Target, ribosome maturation factor RimM from Anaerolineaceae: MKPRRMVPPVTPSDETGSPLTGEPVFLIVGKLRRPHGLAGEVLMEVITDFPERMRSGRELFIGETHVPIHLERTRKNPPFLLLKFRDIDTPEEVGKFRNCMVYVRADSLPKLPEGEYYQHQMIGLKVLTEEGQSLGILTEVVETGANDVYIVTGEDGKEILLPAIREVILSVNLAEKTMTVRPQIWQD

Starting design, a 63-residue minibinder: QRRERRRMRRIARFYVKQLRKAREARDPEAIRLVRAIIQSFAAANPNFRRALAEYEDELRELR

Structure prediction before any mutation:
């Protein structure tokens, strides 16, 4: 069974790649396109795997500065969603947000069942062997239609591609930000 | 779409190399595991199957 996922945002961070202290983590859910109709609706290109979570009353964040805005209603218009924001009632008003990314706060996401993780929780984990040897940092999750492939990048820039199967992925410790693996012949 | 094809080529190259290494090491458990992974990806992913076609001769020799 494949875990449910949100596309992690590429959030601005300092030059070390660390999030700024005290700043919430924002996840991209979509990109605003053109206004629709006369009442302030706008088309959003869906990026999130969970568009059903775009419910009335939800606080969203728009653009690079993460301007907070409330979602008043959502309608399906595949492959898009039609969004109506609170107090944005004309195509001219909503048109100011054309081509802006839309975000949610990561801490507003539902808790996943044990053993399932959002991609943003996986990216950045330190990957260790059972013996404690560091293989590097998990930098990418690739979906294959079967088990995922975790790409681990070592300090030398070399990549290890681990299949996300029980024989290889032994444990994940989110508190310590580690993943313990049995690497077998995956190195080099 | 085109990004996925590139990703599948990268994954295919990696696992074909792992199969070669397992065979050179004469490790039957590693050979079995790597073949199973390749077969599972090929069953699930047309872009992976397409990428494997580039290695058809090598895969036959590594059997």

Two binder helices cover a hydrophobic patch formed by the target's strand residues Val142, Val149, Leu161 and Pro163. Beside it lie the acidic Glu140 and Glu159, a loop around Thr144, and the tail from Gln184 to Asp188. Throughout, residues numbered above 63 are the target's, and lower numbers are the binder's unless stated otherwise. All structures and effects described here come from computation, not experiment.

## Mutant 1

Problem: Phe41, in the second helix, rests against Thr144, Ala146 and Val149. What follows from changing phenylalanine 41 to isoleucine?

Solution: Predicted binding is stronger, and this becomes the working design. Ile41 touches only Thr144, so added contact cannot explain the gain; a smaller side chain may fit more easily beside the loop.

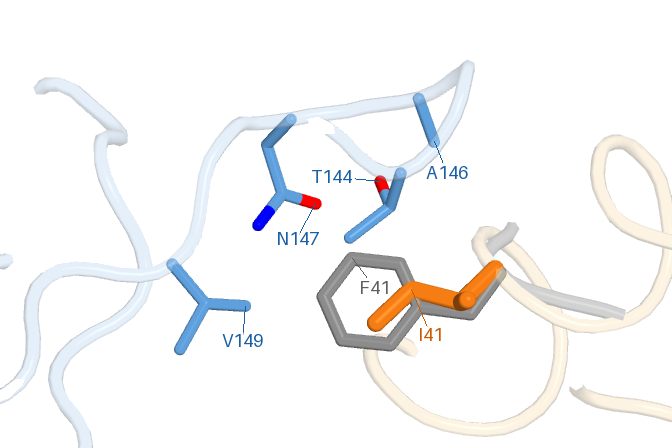
Phenylalanine 41 (gray) to isoleucine (orange), with the target's Thr144, Ala146 and Val149 in blue. Each close-up shows one of several predicted models, with close polar atoms joined by dashes; the description keeps to bonds found in a majority of the models.

## Mutant 2

Problem: One helical turn away, Ile37 lies on Pro163. How does isoleucine 37 to valine fare?

Solution: It ranks higher and is kept. Val37 still meets Pro163, and Leu33 now reaches Ile165. Removing one carbon perhaps lets the helix settle closer.

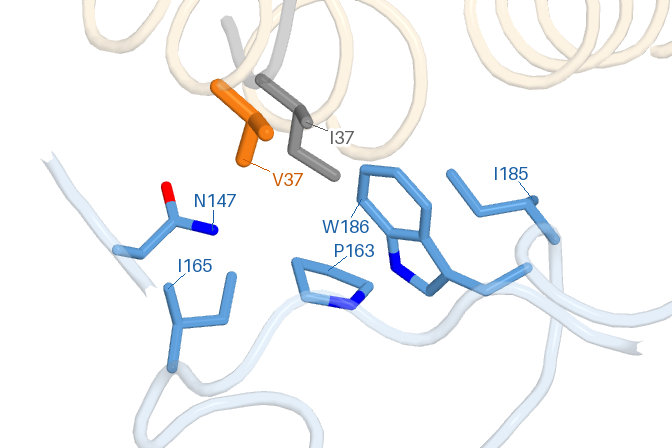
Isoleucine 37 to valine, near Pro163 and Ile165.

## Mutant 3

Problem: Glu4 only grazes Glu143, as Ala30 does Ile185. What comes of glutamate 4 to tyrosine with alanine 30 to tryptophan?

Solution: The rank hardly moves, and neither is kept. Tyr4 hydrogen-bonds to the Glu143 backbone and Trp30 meets Gln184, but Ala44 and Asn45 lose some packing against the Thr144 loop, possibly offsetting those gains.

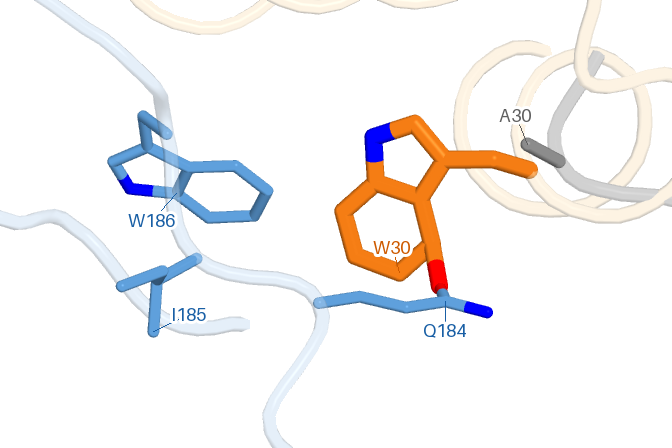
Alanine 30 to tryptophan, beside Gln184 and Ile185.

## Mutant 4

Problem: Val34, in the second helix, contacts Ile185. Does valine 34 to isoleucine matter?

Solution: Predicted binding is about the same, so valine stays. Ile34 finds no lasting partner, suggesting that the valine's contact contributes little.

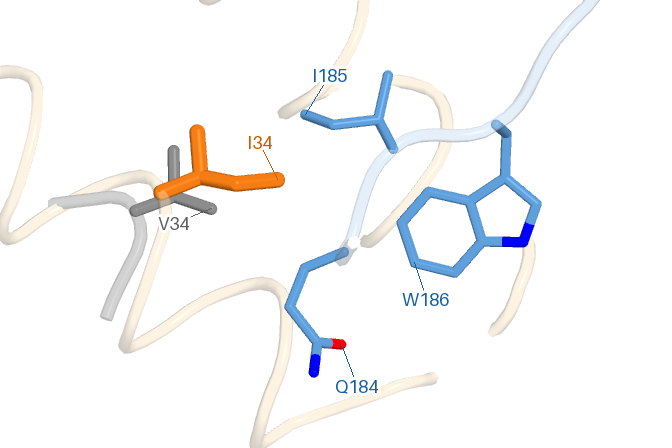
Valine 34 to isoleucine, near Ile185 and Trp186.

## Mutant 5

Problem: Leu33 sits against Ile165 and Glu167. What does leucine 33 to glutamate do?

Solution: The replacement is expected to hurt and is dropped. Glu33 merely brushes Gln184, and Lys21 loses its salt bridge to Asp188. A carboxylate probably suits neither the hydrophobic Ile165 nor the negative Glu167.

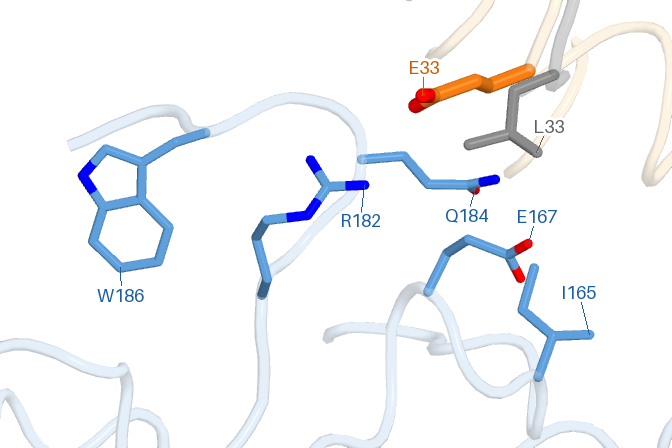
Leucine 33 to glutamate, with Ile165, Glu167 and Gln184.

## Mutant 6

Problem: Tyr15, in the first helix, touches Leu161 and Trp186 and hydrogen-bonds to the Leu161 backbone. How does tyrosine 15 to asparagine rank?

Solution: It ranks about level, and tyrosine remains. Asn15 scarcely reaches Gln184, but Gln18 gains a hydrogen bond to the Ile185 backbone, while Lys21 and Val34 add packing on the tail. These may compensate for the missing ring.

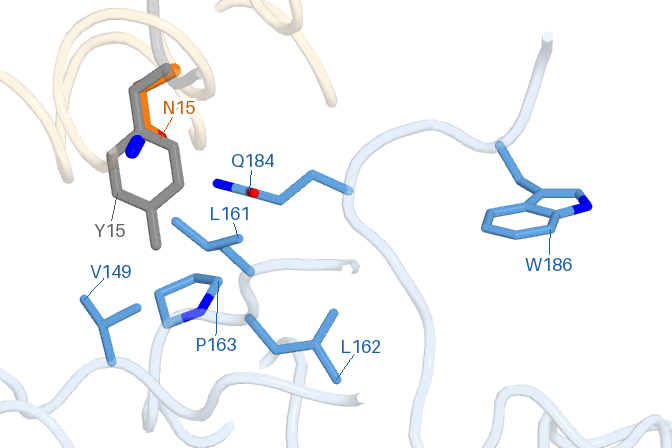
Tyrosine 15 to asparagine, with Leu161, Gln184 and Trp186.

## Mutant 7

Problem: Arg10 forms a salt bridge with Glu159, and Val37 lies on Pro163. What about arginine 10 to histidine plus valine 37 to tyrosine?

Solution: The pair ranks worse and is set aside. His10 trades the salt bridge for contact with Leu161, while Tyr37 leaves Pro163 for the target's Pro3 and Ile165. Tyr15 also loses its hold on Leu161. Lost charge, added bulk or both could be responsible.

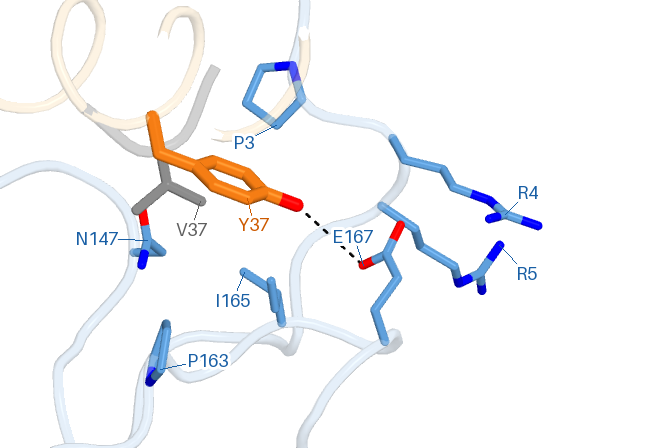
Valine 37 to tyrosine, with the target's Pro3, Pro163 and Ile165.

## Mutant 8

Problem: Glu4 skims Glu143, while Tyr15 engages Leu161 and Trp186. What happens with glutamate 4 to tyrosine and tyrosine 15 to phenylalanine?

Solution: Predicted binding holds steady, and the working design stands. Tyr4 again bonds to the Glu143 backbone. Phe15 lacks the hydroxyl for a hydrogen bond, but its packing on Val149, Leu161 and Pro163 may suffice.

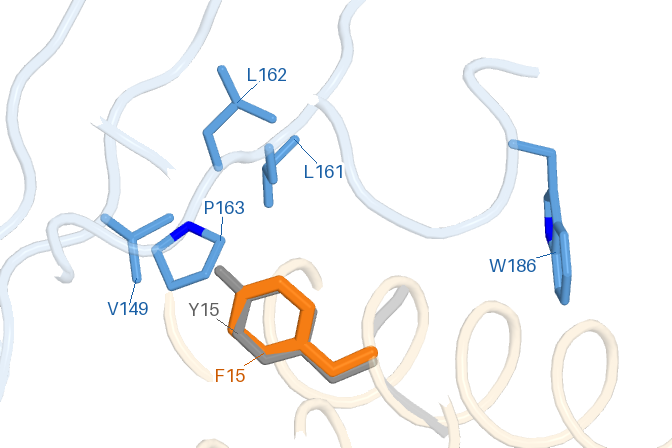
Tyrosine 15 to phenylalanine, with Val149, Leu161 and Pro163.

## Mutant 9

Problem: Phe14, in the first helix, nestles among Ile160, Leu161 and Trp186. What is the effect of phenylalanine 14 to arginine?

Solution: Predicted binding is weaker, so phenylalanine stays. Arg14 forms a salt bridge with Glu159 and still touches Leu161, but leaves Ile160 and Trp186. Ile11 loses Val149, and Tyr15 its backbone hydrogen bond. A charge pair apparently cannot replace this aromatic packing.

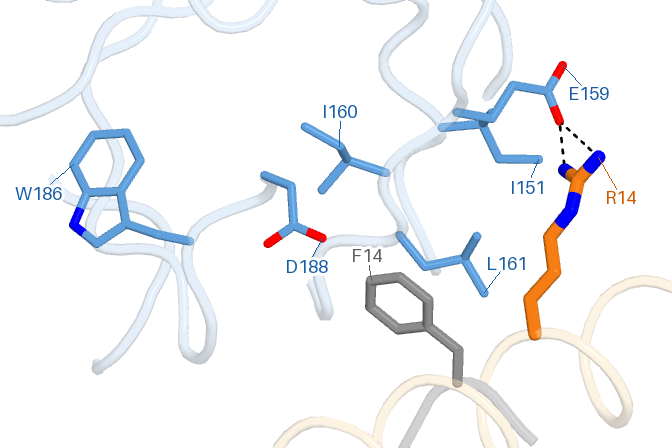
Phenylalanine 14 to arginine, with Glu159, Ile160, Leu161 and Trp186.

## Mutant 10

Problem: Val34 leans on Ile185. How does valine 34 to alanine compare?

Solution: Its rank is similar, and it is not adopted. Ala34 has no consistent contact, again suggesting that valine adds little. Elsewhere the changes are mixed: Lys17 pairs with Asp188 and Arg32 with Glu167, but Glu29 nears the like-charged Glu167 and Leu33 leaves Ile165.

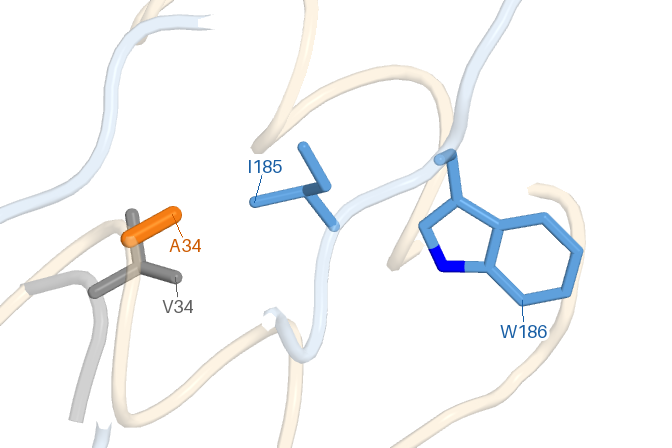
Valine 34 to alanine, near Ile185 and Trp186.

## Mutant 11

Problem: Asn45, in the loop after the second helix, touches Thr144 and hydrogen-bonds to its backbone. What follows from asparagine 45 to leucine?

Solution: This mutant ranks far lower and is discarded. Leu45 still touches Thr144, but its side chain cannot hydrogen-bond. Ile11 also loses Val149 and Ala44 loses Ala146, so the bond plausibly helps position the wider interface.

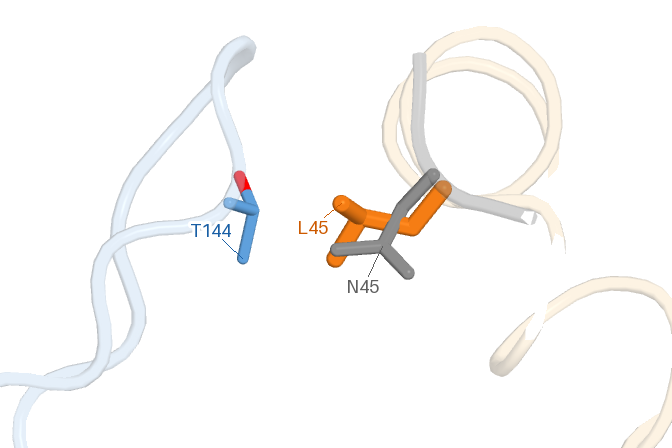
Asparagine 45 to leucine, beside Thr144.

## Mutant 12

Problem: Arg7, early in the first helix, forms a salt bridge with Glu140 and touches Val142; Val34 contacts Ile185. How do arginine 7 to methionine and valine 34 to tyrosine fare together?

Solution: The pair is expected to help, and both enter the working design. Met7 gives up the salt bridge and lies across the hydrophobic Val142 and Ile151. Tyr34 rests on Gln184 and hydrogen-bonds to its backbone and to Trp186. Lys17, Lys21 and Asp27 also gain contacts with the tail. Either replacement could explain the gain, since neither is tried alone.

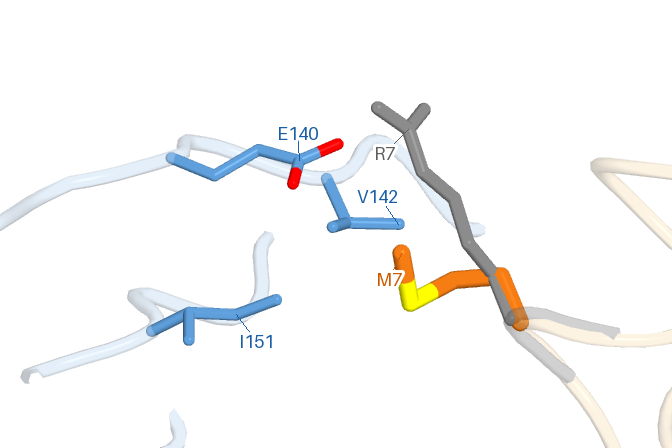
Arginine 7 to methionine, with Glu140, Val142 and Ile151.

## Mutant 13

Problem: Asn45 still bonds to the Thr144 backbone. What does asparagine 45 to tyrosine do?

Solution: It ranks worse, and asparagine remains. Like leucine, Tyr45 touches Thr144 without the hydrogen bond. Its hydroxyl probably sits too far out to substitute for the short amide.

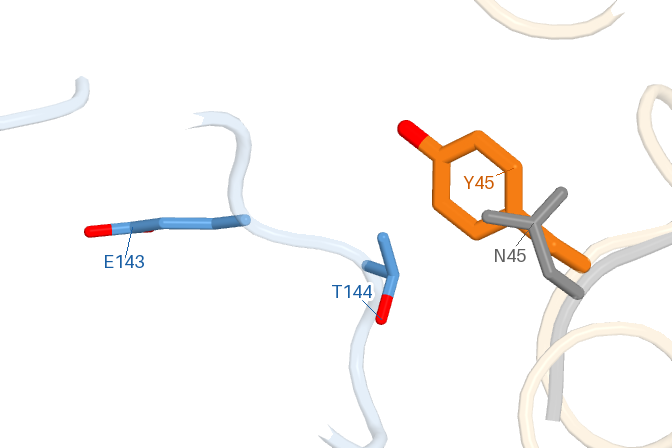
Asparagine 45 to tyrosine, beside Glu143 and Thr144.

## Mutant 14

Problem: Ser40, in the second helix, just reaches Ala146. Does serine 40 to aspartate make a difference?

Solution: Little effect on binding is expected, and serine stays. Asp40 is similarly peripheral, so its charge presumably has little to interact with.

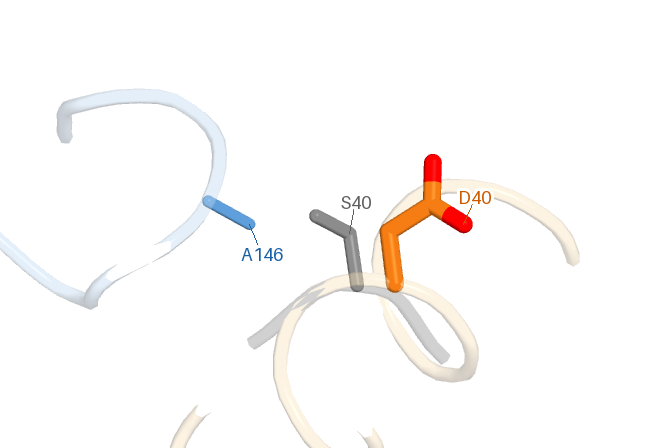
Serine 40 to aspartate, near Ala146.

## Mutant 15

Problem: Lys21, in the first helix, touches Ile185 and hydrogen-bonds to the backbones of Trp186 and Gln187. What about lysine 21 to leucine?

Solution: The ranking is essentially unchanged, so lysine is retained. Leu21 lies against Trp186 and Gln187, and neighboring contacts with the tail rearrange. New packing may balance the lost bonds.

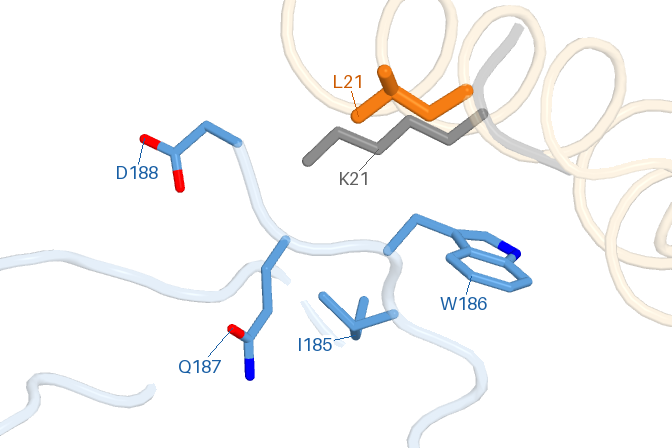
Lysine 21 to leucine, with Ile185, Trp186 and Gln187.

## Mutant 16

Problem: Asp27, in the loop between the helices, contacts Ile185. How does aspartate 27 to serine rank?

Solution: It roughly ties with the working design and is not kept. Ser27 makes only glancing contact with Ile185, suggesting that this interaction is dispensable.

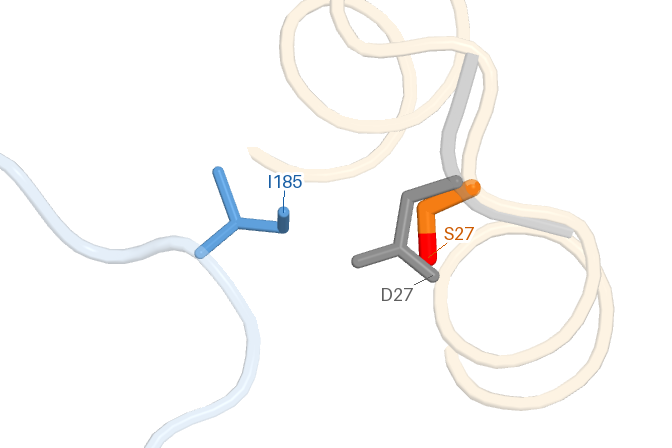
Aspartate 27 to serine, near Ile185.

## Mutant 17

Problem: Tyr15 now covers Val149, Leu161 and Pro163 and bonds to the Leu161 backbone. What does tyrosine 15 to phenylalanine do alone?

Solution: Predicted binding is much the same, and tyrosine stays. Phe15 preserves all three packing contacts, so the hydroxyl appears optional.

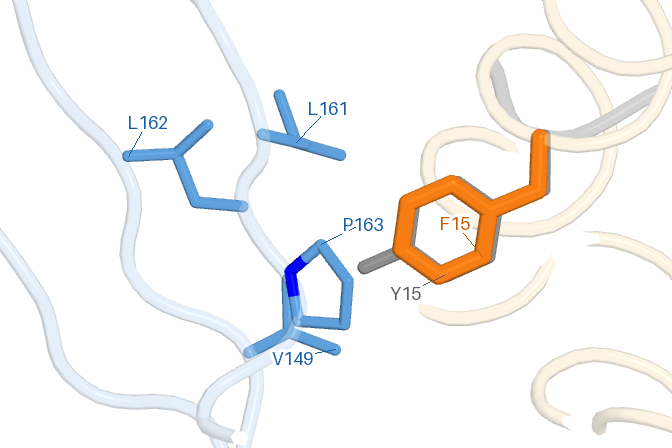
Tyrosine 15 to phenylalanine, beside Val149, Leu161 and Pro163.

## Mutant 18

Problem: Ile41 rests on Thr144. What comes of isoleucine 41 to methionine?

Solution: The mutant ranks about equally, and isoleucine remains. Met41 also meets Thr144, though Tyr15 loses Val149. This position seems to accept either a branched or an unbranched nonpolar chain.

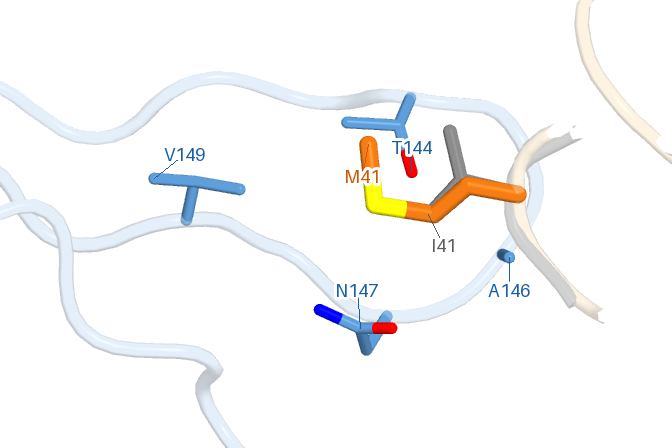
Isoleucine 41 to methionine, with Thr144 and Val149.

## The resulting design

The best design is mutant 12, which ranks far better than the start and has a confidently predicted interface. It carries arginine 7 to methionine, valine 34 to tyrosine, isoleucine 37 to valine and phenylalanine 41 to isoleucine.

Final sequence: QRRERRMMRRIARFYVKQLRKAREARDPEAIRLYRAVIQSIAAANPNFRRALAEYEDELRELR

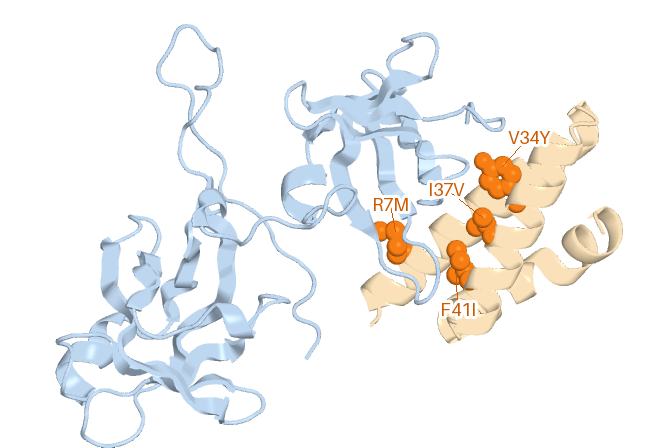
The final complex, with the target pale blue, the binder pale orange and side chains that differ from the start as orange spheres.

## What this target wants

The predictions favor a hydrophobic face over the target's strands, with Ile11 on Val149 and Leu161 and the aromatic Phe14 among Ile160, Leu161 and Trp186. On the second helix they favor modest nonpolar side chains: leucine at 33, valine at 37, and isoleucine or methionine at 41. Met7 and Tyr34 are favored as a pair, one extending the hydrophobic face and the other hydrogen-bonding to the tail. Position 45 does best with asparagine, which bonds to the Thr144 backbone. Positions 15, 21, 27 and 40 tolerate the replacements tried.

The predictions argue against arginine at 14, glutamate at 33, histidine at 10 combined with tyrosine at 37, and especially replacements at 45 that give up the hydrogen bond to Thr144.